Antibody Fv variants against an Actinomycetes helix-turn-helix protein

The binder covered a patch on a helix-turn-helix domain containing protein from Actinomycetes, made up of two neighbouring helices, the loop between them and an arginine-rich helix near the C-terminus. Nothing here was measured: all structures and outcomes are computed predictions.

Target sequence: MPRWESDAQGRLERAALDLFETQGFEGTAVAQIADAAGLKERSFYRYFPDKREVLFAGNELEAHLVAQVEAADPDVTPIEALLTALGTAEGIFRPREFLRRRGRVIAANPALPSAI

Starting design: VH: QVQLQQSDAELVKPGASVKISCKASGYDFTAFAIHWAKQKPEQGLEWIGYIRPYYGDAKYNEKFKGKATLTADKSSSTAYMQLNSLTSEDSAVYFCKRVLPDHWGQGTTLTVSS VL: DIQMTQSPASLSVSVGETVTITCRASENIRNTLAWYQQKQGKSPQLLVYAADKLADGVPSRFSGSGSGTQYSLKINSLQSEDFGSYYCQHSYSIPFTFGGGTRLEIK

Co-folded model of the target and the binder:
């Protein structure tokens, strides 16, 4: 069973996103993120080198999607292969709604480099 | 570009309620919280609370719980603040704002007078 | 609640001088500190965020500094358009309190 929803890393990621939506990325301190996740500040750095990396955590889904698409039957369209790959990734890593929230925060903050 | 357009000034009697609007344009209204602040004449600023339009959830300065109610309408990209049981102490300019990137509404003057 | 004590409350200076405004927080706010300028009859505008980062379009004569509980806004070579009121605000924990403000008057 996926544990991201209950574990320390998942709590840090959700707390960070909530704070970024409320007061902006640049206005959020690491200590606030840790506090909201029920952790000490030093515990944050066990998972992320800085607060920016919270927004790019879990590129494991991308690697999974790429591997599934590359393994797909060459007779299917790229779109069909991607949709099938997304179906096999459902609930394994991060909820789809969380990833959409994260994308909106990245897109809306010009201080953040484009992930893609 | 980004605009937060607030409703016009209000003159109201004590005991009444008022609903101040803050219409957003030029950005994704659901991507950021809308904060509200109060400024009395010759005085500083007080933070009232914020609402996250995507979720419809609000957080308040304890001082304003029961006085202020924050709501948002995603379909019209408009945030609202309702002020209840008005007294002369509620006479002020009220601002809505988005935080980082920073943007403020123009302010709405509320006058509570008998 | 975290109180923000801002000083001075008012200041009268000449164009070209250097001004420093300070804010003291009652608790460590971990650089979650913004500075705003408000000209008479207008909305506040952000000058500095995260204690020391200059907002887009703000002249480089403005700078923020500090950490922990002690923060400052410095204006070098003051210009006539700099008069108005200045406020600090923290965003560490609810409520996000403002400092009492500093009215800057140009002689």
């Amino acid at each position: 069973m996926p544990r991201w929803e209950s574990d320390a890393q998942g709590r840090l990621e959700r707390a960070a996103l909530d704070l970024f939506e409320t007061q902006g990325f640049e206005g959020t301190a690491v200590a606030q993120i840790a506090d909201a996740a029920g952790l000490k500040e030093r515990s944050f750095y066990r998972y992320f080198p800085d607060k920016r990396e919270v927004l790019f955590a879990g590129n494991e889904l991308e690697a999974h999607l790429v591997a599934q698409v590359e393994a797909a039957d060459p007779d299917v369209t790229p779109i069909e292969a991607l949709l099938t790959a997304l179906g096999t990734a459902e609930g394994i890593f991060r909820p789809r709604e969380f990833l959409r929230r994260r994308g909106r925060v990245i897109a809306a903050n010009p201080a953040l480099p484009s992930a893609i | 570009q980004v605009q937060l357009q607030q409703s016009d000034a209000e003159l109201v009697k004590p005991g009444a309620s008022v609903k101040i609007s803050c219409k957003a344009s030029g950005y994704d209204f659901t991507a950021f919280a809308i904060h509200w602040a109060k400024q009395k004449p010759e005085q500083g600023l007080e933070w009232i609370g914020y609402i996250r339009p995507y979720y419809g959830d609000a957080k308040y300065n304890e001082k304003f719980k029961g006085k202020a109610t924050l709501t948002a309408d995603k379909s019209s990209s408009t945030a609202y603040m309702q002020l209840n049981s008005l007294t002369s102490e509620d006479s002020a300019v009220y601002f809505c704002k988005r935080v980082l990137p920073d943007h403020w509404g123009q302010g709405t003057t509320l006058t509570v007078s008998s | 609640d975290i109180q923000m004590t801002q000083s001075p409350a008012s200041l009268s200076v000449s164009v070209g001088e250097t001004v420093t405004i300070t804010c003291r927080a009652s608790e460590n706010i971990r650089n979650t500190l913004a500075w705003y300028q408000q000209k008479q009859g207008k909305s506040p505008q952000l000058l500095v965020y995260a204690a020391d980062k200059l907002a887009d379009g703000v002249p480089s004569r403005f700078s923020g500094s500090g950490s922990g509980t002690q923060y400052s806004l410095k204006i070098n070579s003051l210009q006539s358009e700099d008069f108005g009121s200045y406020y600090c605000q923290h965003s560490y924990s609810i409520p996000f309190t403002f400092g009492g403000g500093t009215r800057l008057e140009i002689k």

Numbering is sequential along each chain. H: and L: mark the binder's heavy and light chains, and residues without a prefix are the target's.

At the start, CDR-H1 and CDR-H2 gathered around Glu21 and Thr22 and reached the arginine-rich helix. CDR-H3 lay against Gln23 and Glu26, and the light chain ran along the loop to Gln32 and on to Glu41. Each variant was made from, and compared with, the best design so far, called the baseline.

Variant 1. With glycine in place of L:Ser91, the design was predicted to bind worse. This CDR-L3 position kept its backbone hydrogen bonds to Gln23 and Gln32, but lost the serine's bond to the Gly27 backbone. Leaving Gly27 without a partner probably outweighed a new salt bridge between H:Asp28 and Arg104.

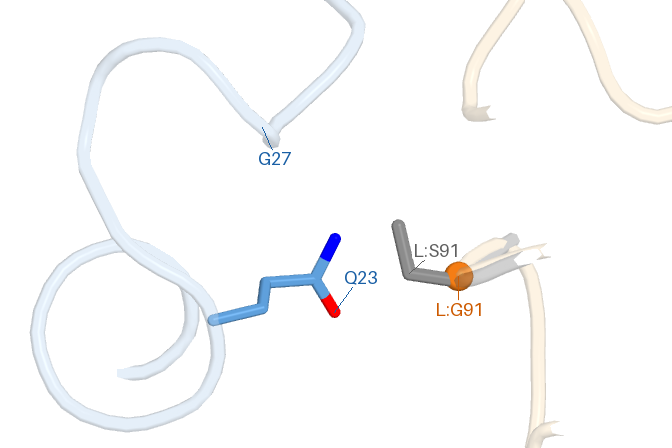
Glycine in place of L:Ser91 near Gln23 and Gly27, with the old side chain gray, the new residue orange and target residues blue. These views use one predicted model apiece and draw its polar contacts as dashes; only those that persist from model to model count as bonds in the text.

Variant 2. Isoleucine in place of H:Ala33, lysine in place of L:Arg30 and valine in place of L:Ser93 were together predicted to bind far worse. No reliable bound arrangement emerged. The alanine had rested on Thr22 and hydrogen-bonded to Glu21, backbone to backbone, so crowding there is plausible. However, the arginine had also paired with Glu41 and the serine had grazed Gln32, and no single edit could be blamed.

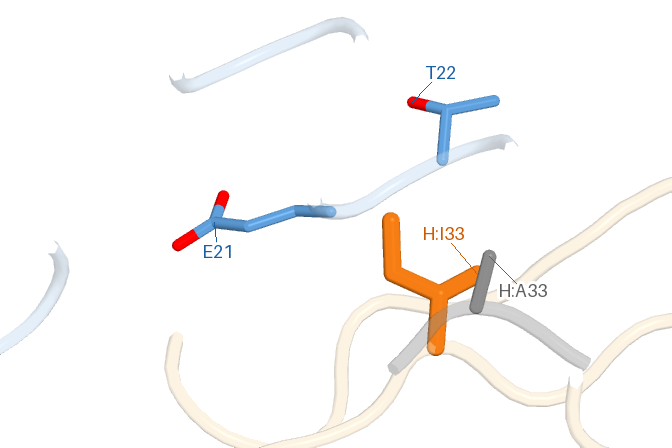
Isoleucine in place of H:Ala33, with Glu21 and Thr22.

Variant 3. Asparagine in place of L:Ser93 was predicted to bind about as well as the baseline. The serine had only brushed Gln32 and the asparagine made no lasting contact, so this CDR-L3 side chain seemed to contribute little.

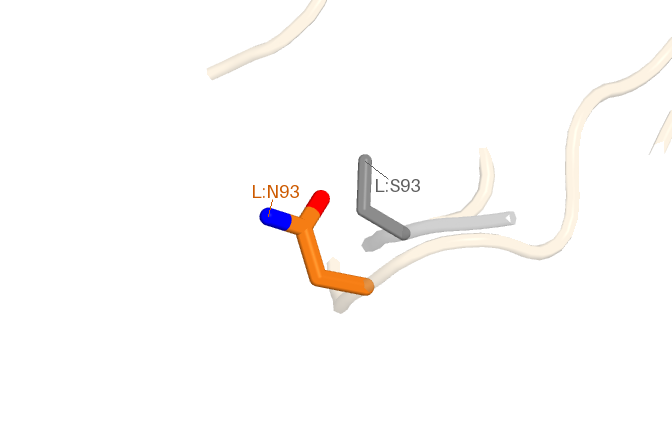
Asparagine in place of L:Ser93, with no target residue near enough to draw.

Variant 4. Threonine in place of H:Asp57, tyrosine in place of L:Arg30 and serine in place of L:Asn31 left predicted binding roughly unchanged. The tyrosine lay against Ala31 as the arginine had, but gave up the salt bridge to Glu41. The other edited positions had no steady contact before or after. The bridge appeared dispensable, although shifts in heavy-chain contacts may have offset its loss.

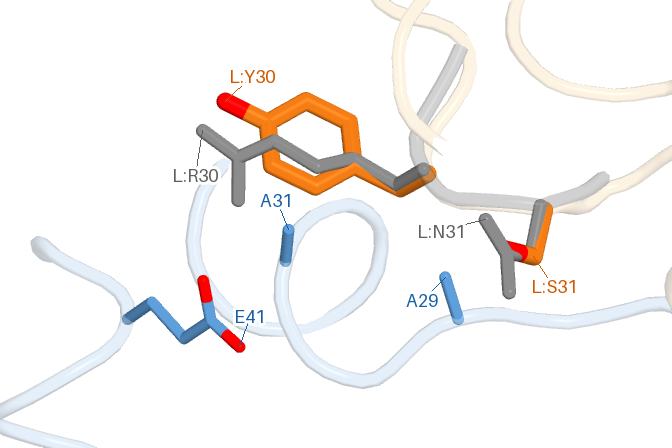
Tyrosine in place of L:Arg30 and serine in place of L:Asn31, with Ala29, Ala31 and Glu41.

Variant 5. Serine in place of H:Leu100 was predicted to bind better. The leucine, in CDR-H3, had simply leaned on Glu26. The serine settled against Gly24 and hydrogen-bonded to the Phe25 backbone, Glu26 and Asn109. Nearby, H:Arg98 gained a bond to the Ala108 backbone and H:Phe32 reached Val105. A small polar residue apparently suited this polar stretch and let the loop sit closer. The edit entered the baseline.

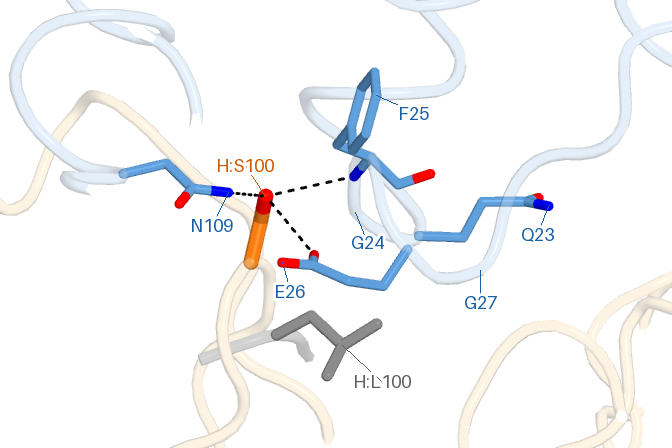
Serine in place of H:Leu100, with Gln23 through Gly27 and Asn109.

Variant 6. Tried on the new baseline, glycine in place of L:Ser91 was again predicted to bind worse. Hydrogen bonding and packing with Gly27 both disappeared, while the backbone bonds to Gln23 and Gln32 survived. The repeat supported a need for a side chain facing Gly27.

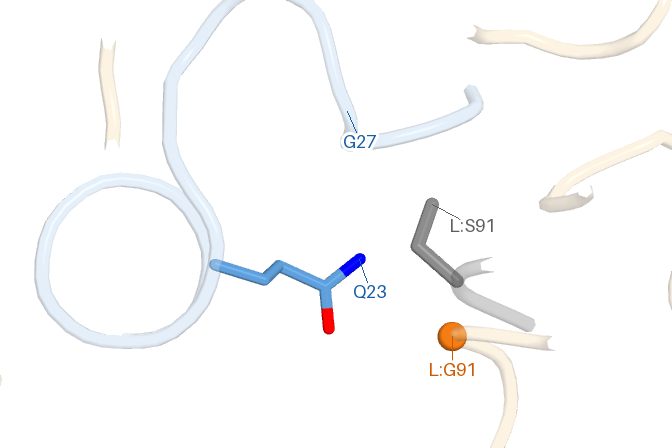
Glycine in place of L:Ser91, with Gln23 and Gly27.

Variant 7. A design with asparagine in place of H:His35, phenylalanine in place of H:Tyr50 and threonine in place of H:Ser100 was predicted to bind far worse. The phenylalanine preserved the packing on Thr22, but the shorter asparagine lost the histidine's hydrogen bond to that residue's backbone. The threonine made only glancing contacts and none of the serine's hydrogen bonds. Either polar loss could have mattered, and the edits were not separated.

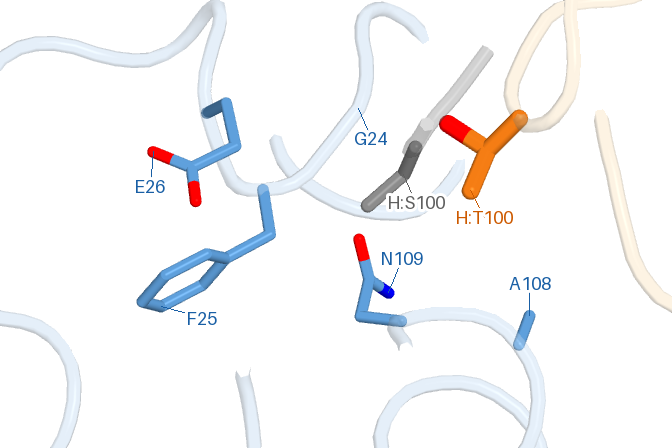
Threonine in place of H:Ser100, with Gly24, Phe25, Glu26, Ala108 and Asn109.

Variant 8. Isoleucine in place of H:Pro101, proline in place of L:Arg30 and phenylalanine in place of L:Tyr92 made a variant predicted to bind far worse. The phenylalanine kept the contacts with Gln32, and the new proline still met Ala31 but could not pair with Glu41. The isoleucine lost the old proline's packing on Asn109, and neighbouring H:Ser100 came off Gly24. Moving prolines in or out of loops may have altered their shapes, though the cause remained unresolved.

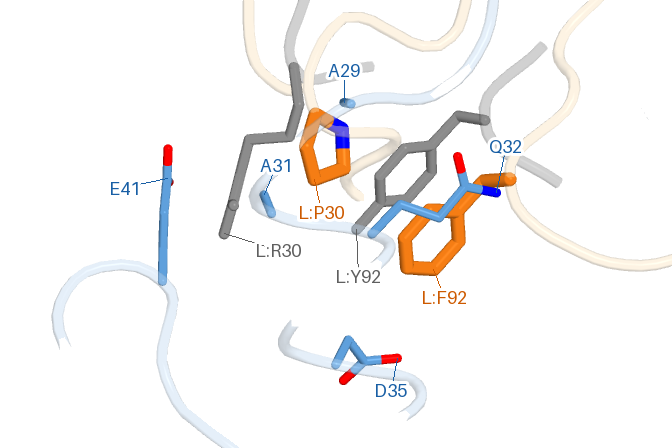
Proline in place of L:Arg30 and phenylalanine in place of L:Tyr92, with Ala29, Ala31, Gln32, Asp35 and Glu41.

Variant 9. With isoleucine in place of H:Tyr50, the Fv was predicted to bind far worse. This CDR-H2 position still packed against Thr22, but H:Phe32 left Val105, and hydrogen bonds from H:Tyr55 to Glu21 and from H:Arg98 to Ala108 were lost. The branched side chain may have fitted poorly and disturbed its neighbours.

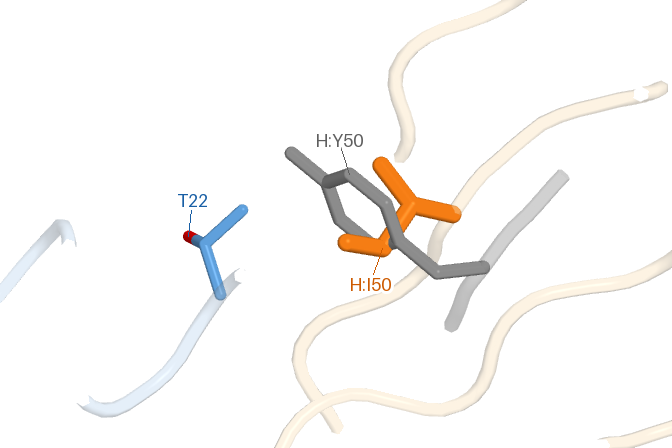
Isoleucine in place of H:Tyr50, with Thr22.

Variant 10. Serine in place of H:Tyr50 was predicted to bind much like the baseline. It hardly reached Thr22, so the tyrosine's packing seemed unnecessary. The same H:Tyr55 and H:Arg98 bonds vanished as with isoleucine, so their loss did not explain that result. The position may tolerate empty space more easily than awkward bulk.

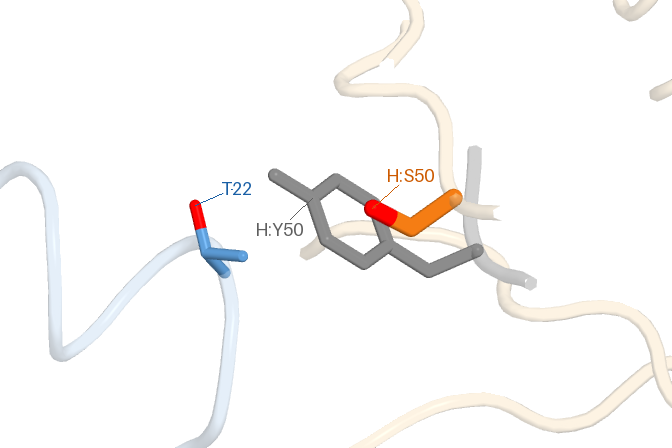
Serine in place of H:Tyr50, with Thr22.

Variant 11. The design carrying asparagine in place of L:Lys53 was predicted to bind better. Neither residue at this CDR-L2 position touched the target consistently, and the contacts offered no explanation. The asparagine was carried forward.

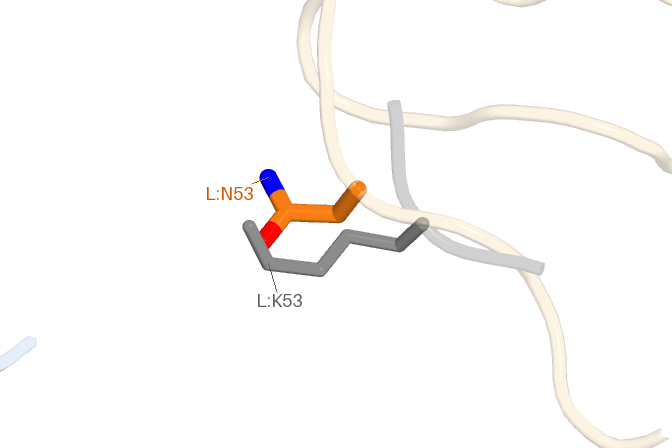
Asparagine in place of L:Lys53, with no target residue near enough to draw.

Variant 12. Aspartate in place of H:Ser100 was predicted to bind worse. It still packed on Gly24 and hydrogen-bonded to the Phe25 backbone and Asn109, but it put a negative charge beside Glu26, and H:Pro101 slipped off Asn109. Repulsion was the likely cost, suggesting that this site prefers an uncharged polar group.

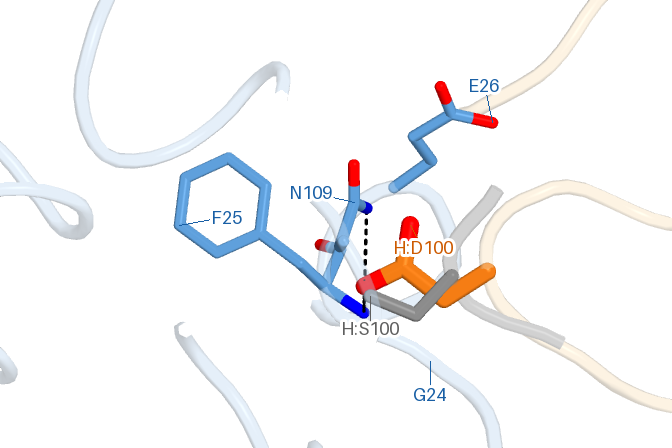
Aspartate in place of H:Ser100, with Gly24, Phe25, Glu26 and Asn109.

Variant 13. With aspartate in place of H:Phe32, the variant was predicted to bind far worse. The CDR-H1 ring had covered Val105 and Ala108, whereas the aspartate merely grazed Glu21. H:Asp28 also lost its packing on Arg104. A short, charged side chain probably could not replace the ring on this hydrophobic patch.

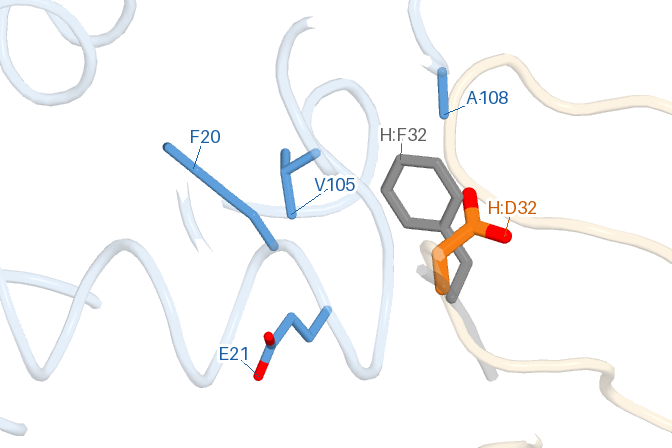
Aspartate in place of H:Phe32, with Phe20, Glu21, Val105 and Ala108.

Variant 14. Serine in place of L:Asn31 made no real difference to predicted binding. The asparagine had only skimmed Ala29 and the serine had no regular partner, consistent with a peripheral CDR-L1 position.

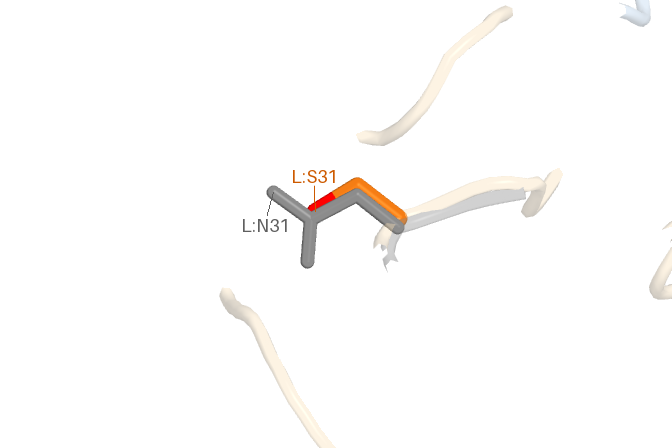
Serine in place of L:Asn31, with no target residue near enough to draw.

Variant 15. Threonine in place of L:Ser91 was predicted to bind on a par with the baseline. It kept a hydroxyl and the hydrogen bond to Gly27, along with the backbone bonds to Gln23 and Gln32. There seemed to be room for the added methyl group.

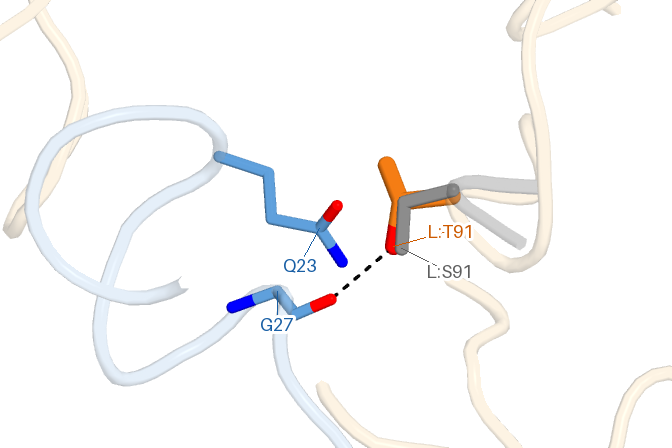
Threonine in place of L:Ser91, with Gln23 and Gly27.

Variant 16. Leucine in place of H:Tyr54, threonine in place of H:Asp57 and isoleucine in place of L:Ser91 were together predicted to bind better. The leucine packed on Arg101, giving up the tyrosine's contacts with Glu97 and Arg104, while position H:57 stayed clear of the target. The isoleucine kept the backbone bonds and traded the hydrogen bond to Gly27 for packing on Gly27 and Gln23. H:Arg52 regained a salt bridge to Glu21, though close to the like-charged Arg101. Nonpolar packing may have stood in for the lost polar contacts, but no edit could be credited alone. All three joined the baseline.

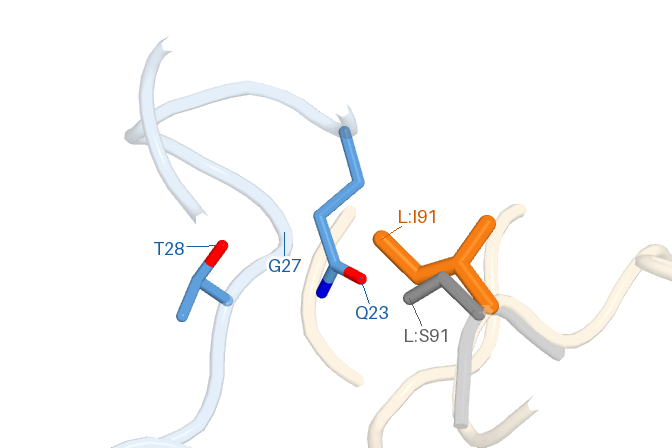
Isoleucine in place of L:Ser91, with Gln23, Gly27 and Thr28.

Variant 17. Histidine in place of H:Ala33 was predicted to bind far worse. As in variant 2, no dependable complex was modelled, this time from a single edit. The alanine's backbone bond to Glu21 and its packing on Thr22 imply a close approach, probably too tight for a larger side chain.

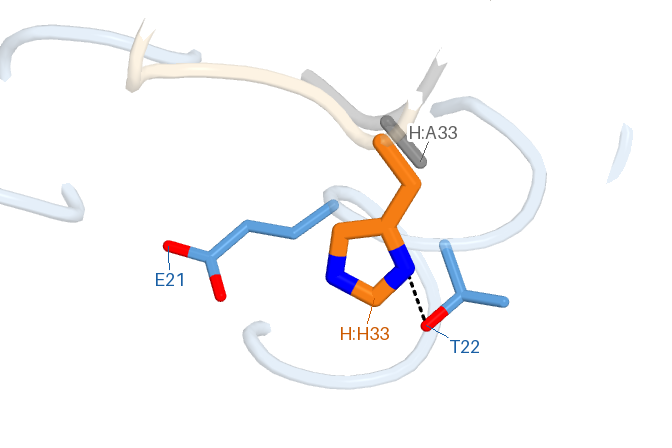
Histidine in place of H:Ala33, with Glu21 and Thr22.

The best design overall was variant 16, carrying H:Leu54, H:Thr57, H:Ser100, L:Asn53 and L:Ile91. It was predicted to bind far better than the starting design, with a confidently modelled interface.

Final design: VH: QVQLQQSDAELVKPGASVKISCKASGYDFTAFAIHWAKQKPEQGLEWIGYIRPLYGTAKYNEKFKGKATLTADKSSSTAYMQLNSLTSEDSAVYFCKRVSPDHWGQGTTLTVSS VL: DIQMTQSPASLSVSVGETVTITCRASENIRNTLAWYQQKQGKSPQLLVYAADNLADGVPSRFSGSGSGTQYSLKINSLQSEDFGSYYCQHIYSIPFTFGGGTRLEIK

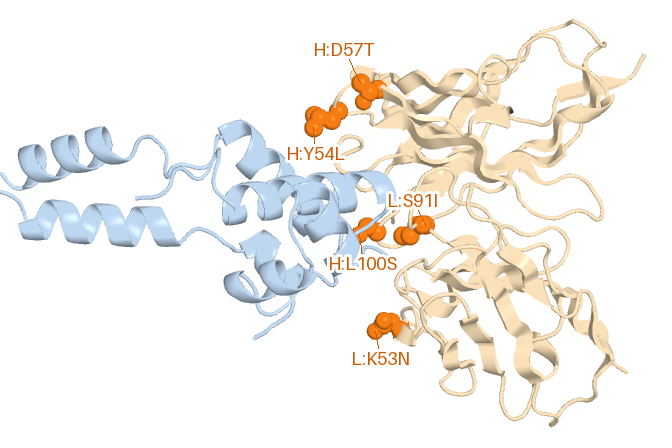
The final complex, with the target pale blue, the binder pale orange and side chains that differ from the start as orange spheres.

For this target, the predictions favored a close fit around Glu21 and Thr22, with a very small side chain at H:33. The best design also kept H:His35 bonded to the Thr22 backbone and H:Arg52 paired with Asp18 and Glu21. The predictions further favored a hydrophobic ring at H:32 over Val105 and Ala108, and a small, neutral hydrogen-bonding residue at H:100 between the Gly24–Glu26 loop and Asn109. At L:91 they favored a side chain that reaches Gly27: serine, threonine or, alongside other edits, isoleucine. Asparagine was preferred to lysine at L:53 for unclear reasons, while L:31 and L:93 each tolerated a small polar swap. The predictions argued against bulk at H:33, aspartate at H:32 or H:100, isoleucine at H:50 and glycine at L:91.